How can a small protein grip a long helical surface where nonpolar side chains lie among charged ones, many of them glutamates? That is the problem posed by this target, a methyl-accepting transducer domain-containing protein from the Solemya pervernicosa gill symbiont.

Target sequence: MTHVVAESKEGANQQQMKIEQVATAMNEMAATVDEVARSASVAADTASEADNSASGGRKVVAETISEINSLADEVSRASGIINKLEAESQEIGTVADRHG

Starting 82-residue minibinder: SDDDDDDDDDDARRRRRRLRKKLRKIRKLFEKHRKLAEEFVKAAAELLKGGPGYDPEQKKKLKKLRSKPKKVGEKIFEVADS

Structure prediction before any mutation:
């Protein structure tokens, strides 16, 4: 019983650490995606001004920006799920580790 | 009867174990999603640097690179709902 409780605590601690590593990577990814999206917006405006020679090029840039935003939404939703599950895991871990 | 709530403790342990398995699975999928997403972002940045009227093969590659993290993201959501 004591051995099982100690392994459960260590396992929960390792999960918390890995979740925090994931959250950090998620924030860096979100910032990178935001930076690329802003740069793409500037590029789209520039391409629009020079559109006389590049048929369909503005569409390709707009589609690429749309896919970057879609990816940012995916990351944001996955982050929310991980945070929710981490909070639930901590609550259950506290109950399971209780000694009477 | 004077016994403690052993059934509640067993239920909590089952829920915790199930939740830990789910979280471990989602964490692995998220790491995979991150790697695939970085490949797409890199290729997208290269396309945007090259200007608008560009190579159809580059656009085709970008579509492929976008679909991979999308499929993994869908799997994350499916596992979360299971």
């Amino acid at each position: 019983m004591t051995h099982v409780v100690a392994e459960s605590k260590e396992g929960a601690n390792q999960q918390q650490m890995k979740i925090e590593q994931v959250a950090t990577a998620m924030n860096e990814m979100a910032a990178t995606v935001d930076e690329v999206a802003r740069s793409a917006s500037v590029a789209a405006d520039t391409a629009s001004e020079a559109d006389n020679s590049a048929s369909g090029g503005r569409k390709v840039v707009a589609e690429t920006i749309s896919e970057i935003n879609s990816l940012a939404d995916e990351v944001s939703r996955a982050s929310g799920i991980i945070n929710k599950l981490e909070a639930e895991s901590q609550e259950i871990g506290t109950v399971a580790d209780r000694h009477g | 009867s004077d016994d403690d709530d052993d059934d509640d403790d067993d239920d909590a342990r089952r829920r915790r174990r199930r939740l830990r398995k789910k979280l471990r699975k989602i964490r692995k999928l998220f790491e995979k999603h991150r790697k695939l997403a970085e490949e797409f972002v890199k290729a997208a940045a290269e396309l945007l640097k090259g200007g608008p009227g560009y190579d159809p093969e580059q656009k085709k590659k970008l579509k492929k690179l976008r679909s991979k993290p999308k499929k993994v993201g869908e799997k994350i959501f499916e596992v979360a709902d299971s």

All structures and outcomes here are computed from models of the interface, not measured. Mutations are always in the binder, and the partners they touch belong to the target. The starting design is the first running best.

What does D9L + V41L + P52D do? In helix 1, Asp9 has no steady partner and Val41 grazes target Val36 and Leu71; Pro52, in the loop, rests on Gly57.

Result: The variant is a poorer predicted binder. Leu9 reaches target His99 and Leu41 meets Val33, Val36 and Leu71, but Asp52 loses its footing, as do binder Lys22 and Ile26. Those losses may outweigh the added packing.

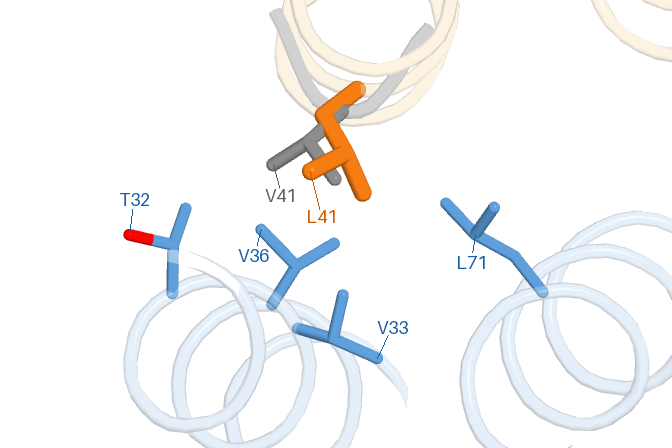
V41L, with the old side chain gray, the new one orange, and target Thr32, Val33, Val36 and Leu71 blue. In every panel, a dashed line is a polar contact in that particular model; the description keeps to bonds found in a majority of the models.

How does A12L + K63M + K70H fare? Ala12 in helix 1 brushes target Ile92; in helix 2, Lys63 has no steady partner and Lys70 grazes Glu74.

Result: The set is predicted to be harmless but no better, and is not kept. Leu12 meets target Val95, His70 touches Leu71 and hydrogen-bonds to Glu74, and Met63 stays unpaired. Contacts lost by binder Ala37, Ala44 and Arg66 may cancel the additions.

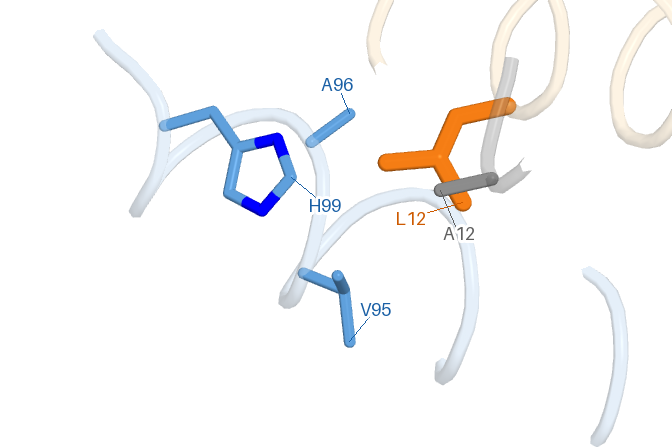
A12L beside target Val95, Ala96 and His99.

What follows from R15Y + P52D + P69A? Arg15 in helix 1 lies against target Ile92, Pro52 rests on Gly57, and Pro69 in helix 2 skims Leu71 and Glu74.

Result: A large predicted loss. The binder cannot be placed reliably, so contacts offer no explanation. Proline restricts the backbone, and replacing both may loosen the binder's shape.

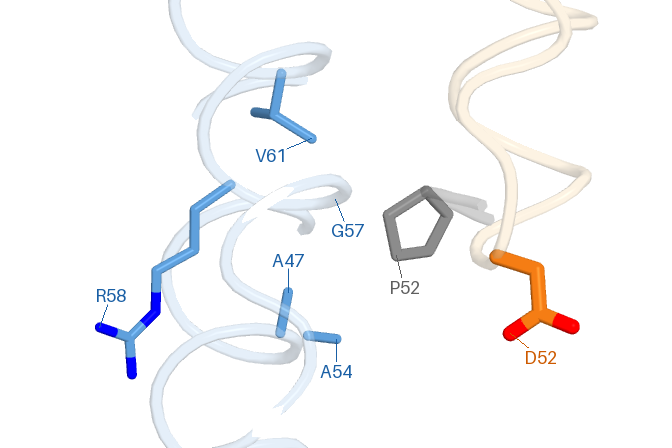
P52D near target Ala54, Gly57 and Val61.

What about R16F + L23W + K70R? In helix 1, Arg16 touches target Ile92 and Leu23 meets Ile19 and Leu85; Lys70 grazes Glu74.

Result: These mutations are predicted to destabilize the complex. Phe16 adds target Gly11, Trp23 adds Gln15 and Ile82, and Arg70 hydrogen-bonds to Ser70. However, binder Arg15, Lys22 and Ile26 lose packing, perhaps because the bulky rings displace their neighbors.

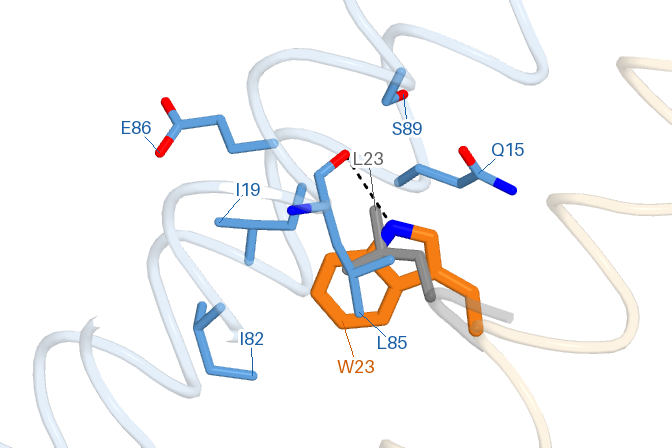
L23W among target Gln15, Ile19, Ile82 and Leu85.

How does R15M + F30M + A37E compare? Along helix 1, Arg15 touches target Ile92, Phe30 sits among Val22, Met26, Ala78 and Ile82, and Ala37 meets Leu71.

Result: This is a far poorer predicted binder, with no dependable placement. Losing a well-surrounded ring and putting a charge beside target Leu71 are both plausible causes.

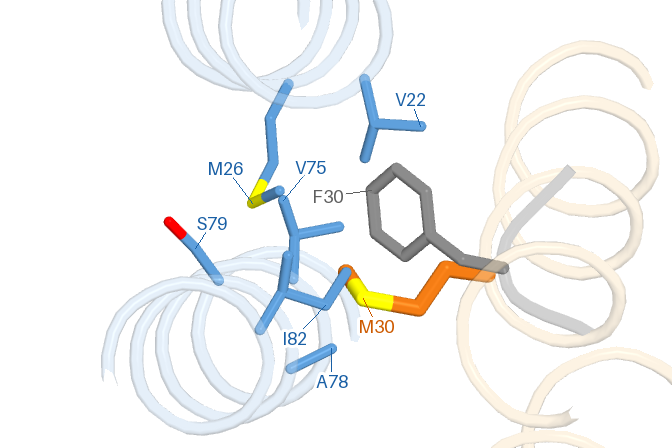
F30M, overlaid on the earlier pose, with target Val22, Met26, Ala78 and Ile82.

What happens with R20Q + F40K + A44L? In helix 1, Arg20 touches target Gln15, Phe40 covers Glu67, Ile68 and Leu71, and Ala44 meets Ile68.

Result: The combination is predicted to be very harmful and leaves the binder's position uncertain. Lysine probably suits this mostly nonpolar patch poorly, and leucine may not fit where alanine does.

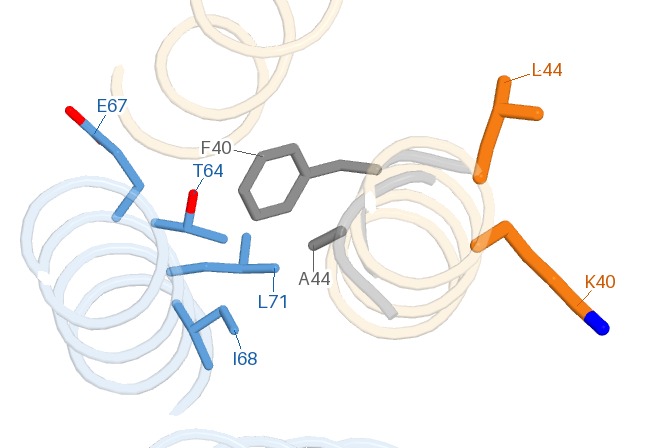
F40K and A44L, overlaid on the earlier pose, with target Thr64, Glu67, Ile68 and Leu71.

What is the effect of R16F + R20N + V41L? Arg16 touches target Ile92, Arg20 touches Gln15, and Val41 skims Val36 and Leu71.

Result: A predicted loss. Phe16 meets target Ala12 and Ile92, and Leu41 settles against Val36 and Leu71, while Asn20 hardly reaches Gln15. Binder Arg15, Lys22 and Ile26 lose packing as in the other R16F variant, hinting at a similar shift of the helix.

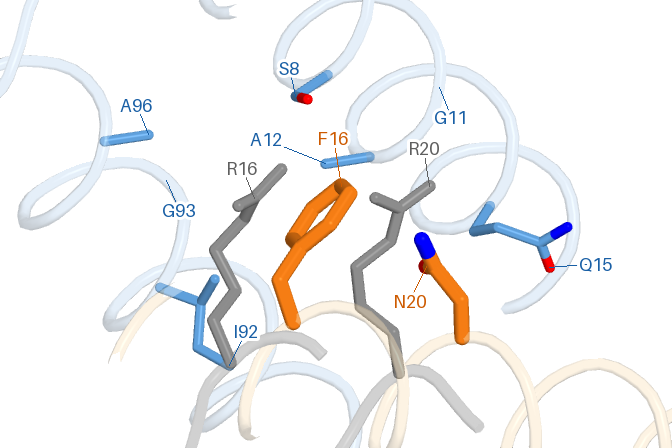
R16F and R20N near target Ala12, Gln15 and Ile92.

What does F40L + V41D + R66I do? Phe40 covers target Glu67, Ile68 and Leu71, and Val41 skims Val36 and Leu71. Arg66 in helix 2 forms salt bridges with Glu67 and Glu74, hydrogen-bonds to Ser70 and the Glu67 backbone, and leans on Leu71.

Result: The set is predicted to destabilize the complex severely, and no trustworthy arrangement emerges. Isoleucine cannot reproduce arginine's polar network, though the lost ring or the aspartate among nonpolar neighbors could matter as much.

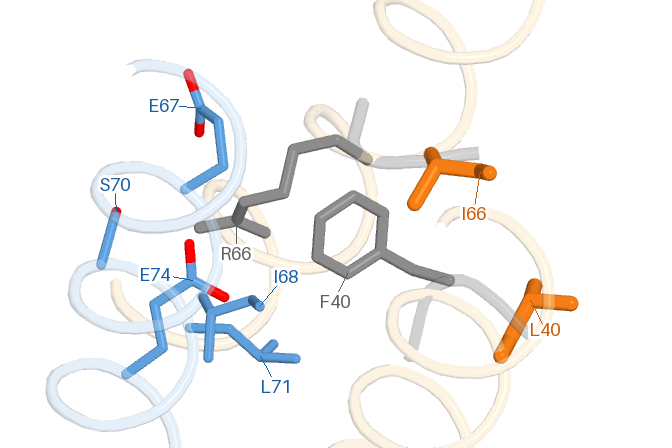
R66I and F40L, overlaid on the earlier pose, with target Glu67, Ile68, Ser70, Leu71 and Glu74.

How does R16W + A37G + K59H fare? Arg16 touches target Ile92, Ala37 meets Leu71, and Lys59 in helix 2 forms a salt bridge with Glu63.

Result: The variant is a better predicted binder and becomes the running best. Trp16 lies over target Ser89, Ile92 and Gly93 and hydrogen-bonds to the Ser89 backbone. His59 touches Val60 and hydrogen-bonds to Glu63, while Gly37 only brushes Leu71. Both new rings combine packing with a hydrogen bond, which phenylalanine's ring cannot supply. That may explain the gain, although no mutation is isolated.

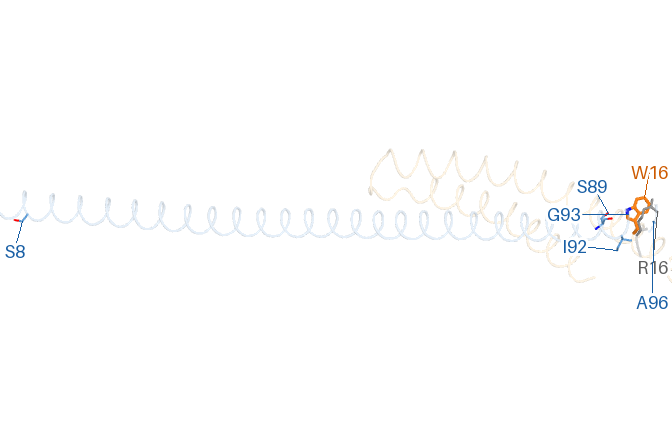
R16W beside target Ser89, Ile92 and Gly93.

What follows from D9Y + K22N + A80L? Asp9 now hydrogen-bonds to target His99, Lys22 in helix 1 lies on Leu85, and Ala80 in helix 2 meets Ile81.

Result: The predicted loss is large, and the new contacts cannot be read reliably. Asparagine lacks lysine's long nonpolar stem, and the larger residues at 9 and 80 may crowd their partners.

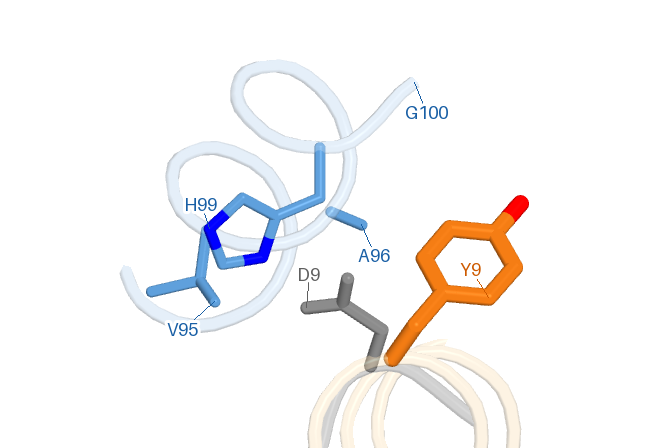
D9Y, overlaid on the earlier pose, with target Val95, Ala96 and His99.

What about W16N + H33K + A44W? Trp16 covers target Ser89, Ile92 and Gly93, His33 in helix 1 hydrogen-bonds to Glu74, and Ala44 meets Ile68.

Result: Predicted binding is far poorer, with no credible placement. Asparagine probably gives up the tryptophan's packing. Both enlargements of Ala44 accompany large losses, suggesting limited room there without proving it.

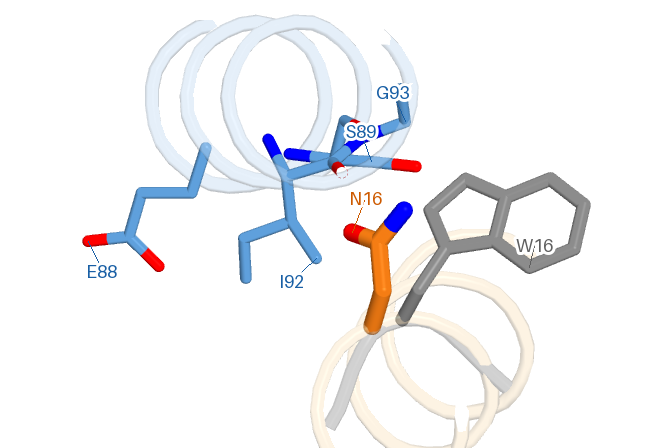
W16N, overlaid on the earlier pose, with target Glu88, Ser89, Ile92 and Gly93.

How does R20Q + K22L + F77D compare? Arg20 now grazes target Ser89, Lys22 lies on Leu85, and Phe77 in helix 2 covers Arg77 and Ile81.

Result: These changes are predicted to be very harmful. Gln20 hydrogen-bonds to target Gln15 and Asp77 forms a salt bridge with Arg77, but Asp77 no longer covers Ile81 and Leu22 has no steady partner. The polar links seem not to repay the lost packing.

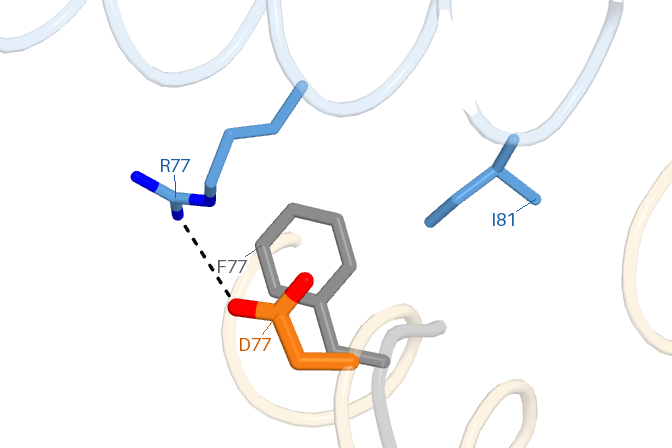
F77D with target Arg77 and Ile81, the old binder overlaid on the new pose.

What happens with D9L + P52D + K63Q? Asp9 hydrogen-bonds to target His99, Pro52 now skims Ala54 and Gly57, and Lys63 brushes Glu63.

Result: A large predicted loss. Leu9 touches target Met1, Val5 and His99 without the hydrogen bond, Asp52 grazes Ala54, and Gln63 hydrogen-bonds to Glu63. Binder Trp16, Lys22 and Ile26 each lose a contact, so helix 1 may engage at its tip at the expense of its middle.

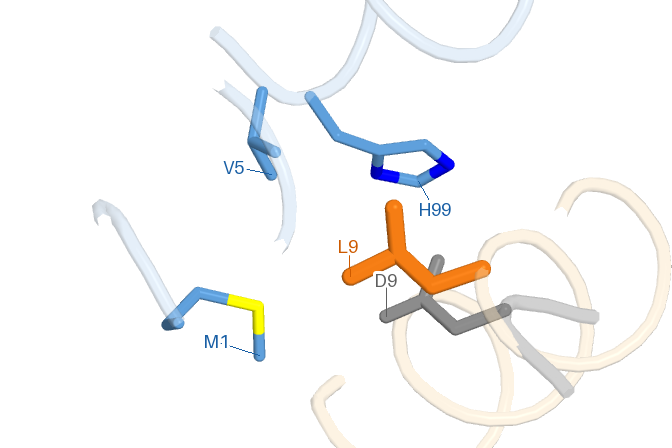
D9L with target Met1, Val5 and His99, the old binder overlaid on the new pose.

What is the effect of D9L + R27N + H33E? In helix 1, Asp9 hydrogen-bonds to target His99, Arg27 grazes Glu86, and His33 hydrogen-bonds to Glu74.

Result: The variant is a much poorer predicted binder whose position is unresolved. Glu33 would plausibly repel target Glu74, and the Leu9 side chain cannot hydrogen-bond to His99.

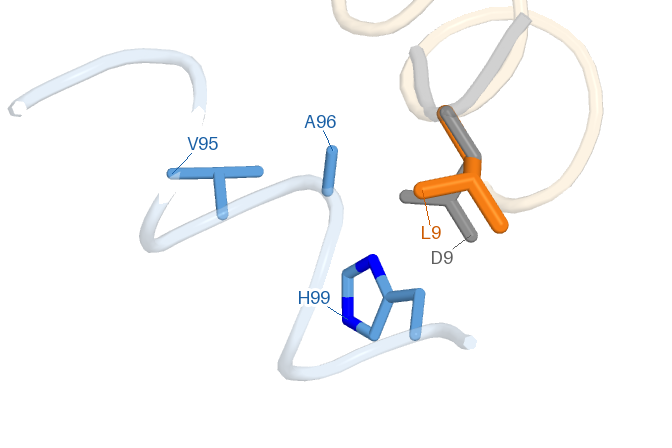
D9L, overlaid on the earlier pose, with target Val95, Ala96 and His99.

What does R34L + Y54P + K63M do? Arg34 in helix 1 has no steady partner, Tyr54 in the loop covers target Gly56, Gly57 and Val60, and Lys63 brushes Glu63.

Result: The set is predicted to be helpful and is carried into the running best. Leu34 meets target Val75, Pro54 keeps Val60, and Met63 lies along Glu67; binder His33 also gains packing against Glu74 and Val75. Nonpolar contact from underused positions is a likely reason. K63M found no partner in an earlier variant, so its role may depend on context.

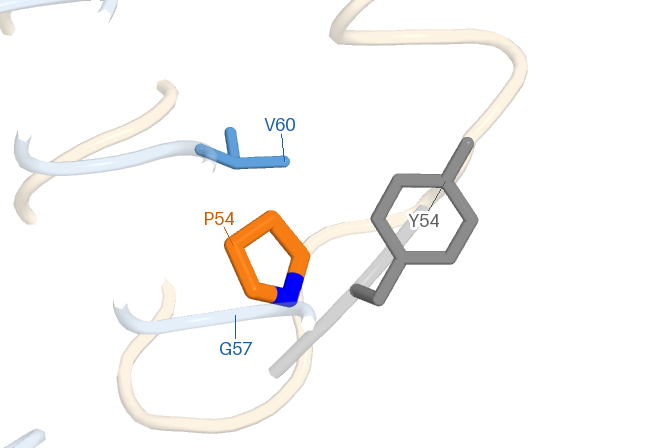
Y54P with target Gly57 and Val60, the old binder overlaid on the new pose.

How does D5Q + R27D + H59V fare? Asp5 in helix 1 has no steady partner, Arg27 now lies against the like-charged target Lys18, and His59 touches Val60 and hydrogen-bonds to Glu63.

Result: The mutations are predicted to destabilize the complex greatly. Asp27 forms a salt bridge with target Lys18 and touches Val22, while Gln5 stays unpaired. Val59 keeps Val60 but loses the Glu63 bond, and binder Leu23 and Leu47 lose packing. These losses may outweigh the improved charge pairing.

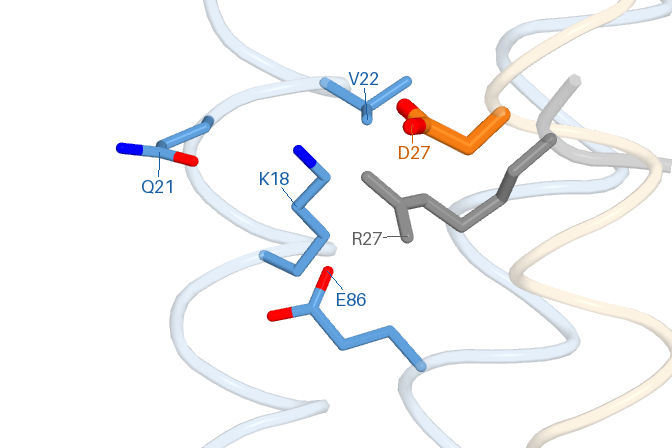
R27D near target Lys18, Gln21, Val22 and Glu86.

The overall best design carries R16W + R34L + A37G + Y54P + K59H + K63M. It is a far better predicted binder than the start, with moderate confidence in its modelled interface.

Final sequence: SDDDDDDDDDDARRRWRRLRKKLRKIRKLFEKHLKLGEEFVKAAAELLKGGPGPDPEQHKKLMKLRSKPKKVGEKIFEVADS

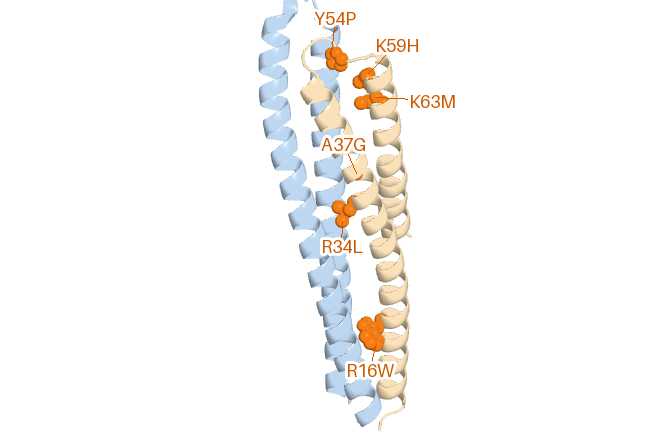
The final complex, with the target pale blue, the binder pale orange, and side chains that differ from the start as orange spheres.

For this target, the predictions favor a long nonpolar face. Binder Leu19, Leu23, Ile26, Phe30 and Leu34 follow the target from Ser89 to Val75, and Phe40, Ala44, Leu47 and Leu48 continue from Ile68 to Val60. Binder Pro54 and Met63 add packing on target Val60 and Glu67, while Phe77 and Ala80 cover Ile81.

They also favor side chains that both pack and make polar bonds: binder Trp16 with target Ser89, Asp9 with His99, His33 with Glu74, His59 with Glu63, and Arg66 with Glu67, Ser70 and Glu74.

Because the mutations come in groups, the cautions are tentative. The predictions disfavor variants that remove the binder's rings at 30, 40 or 77, enlarge Ala44, or put acidic residues at 33, 37, 41 or 52. They also weigh against gaining a salt bridge or a bulkier contact at the cost of existing packing.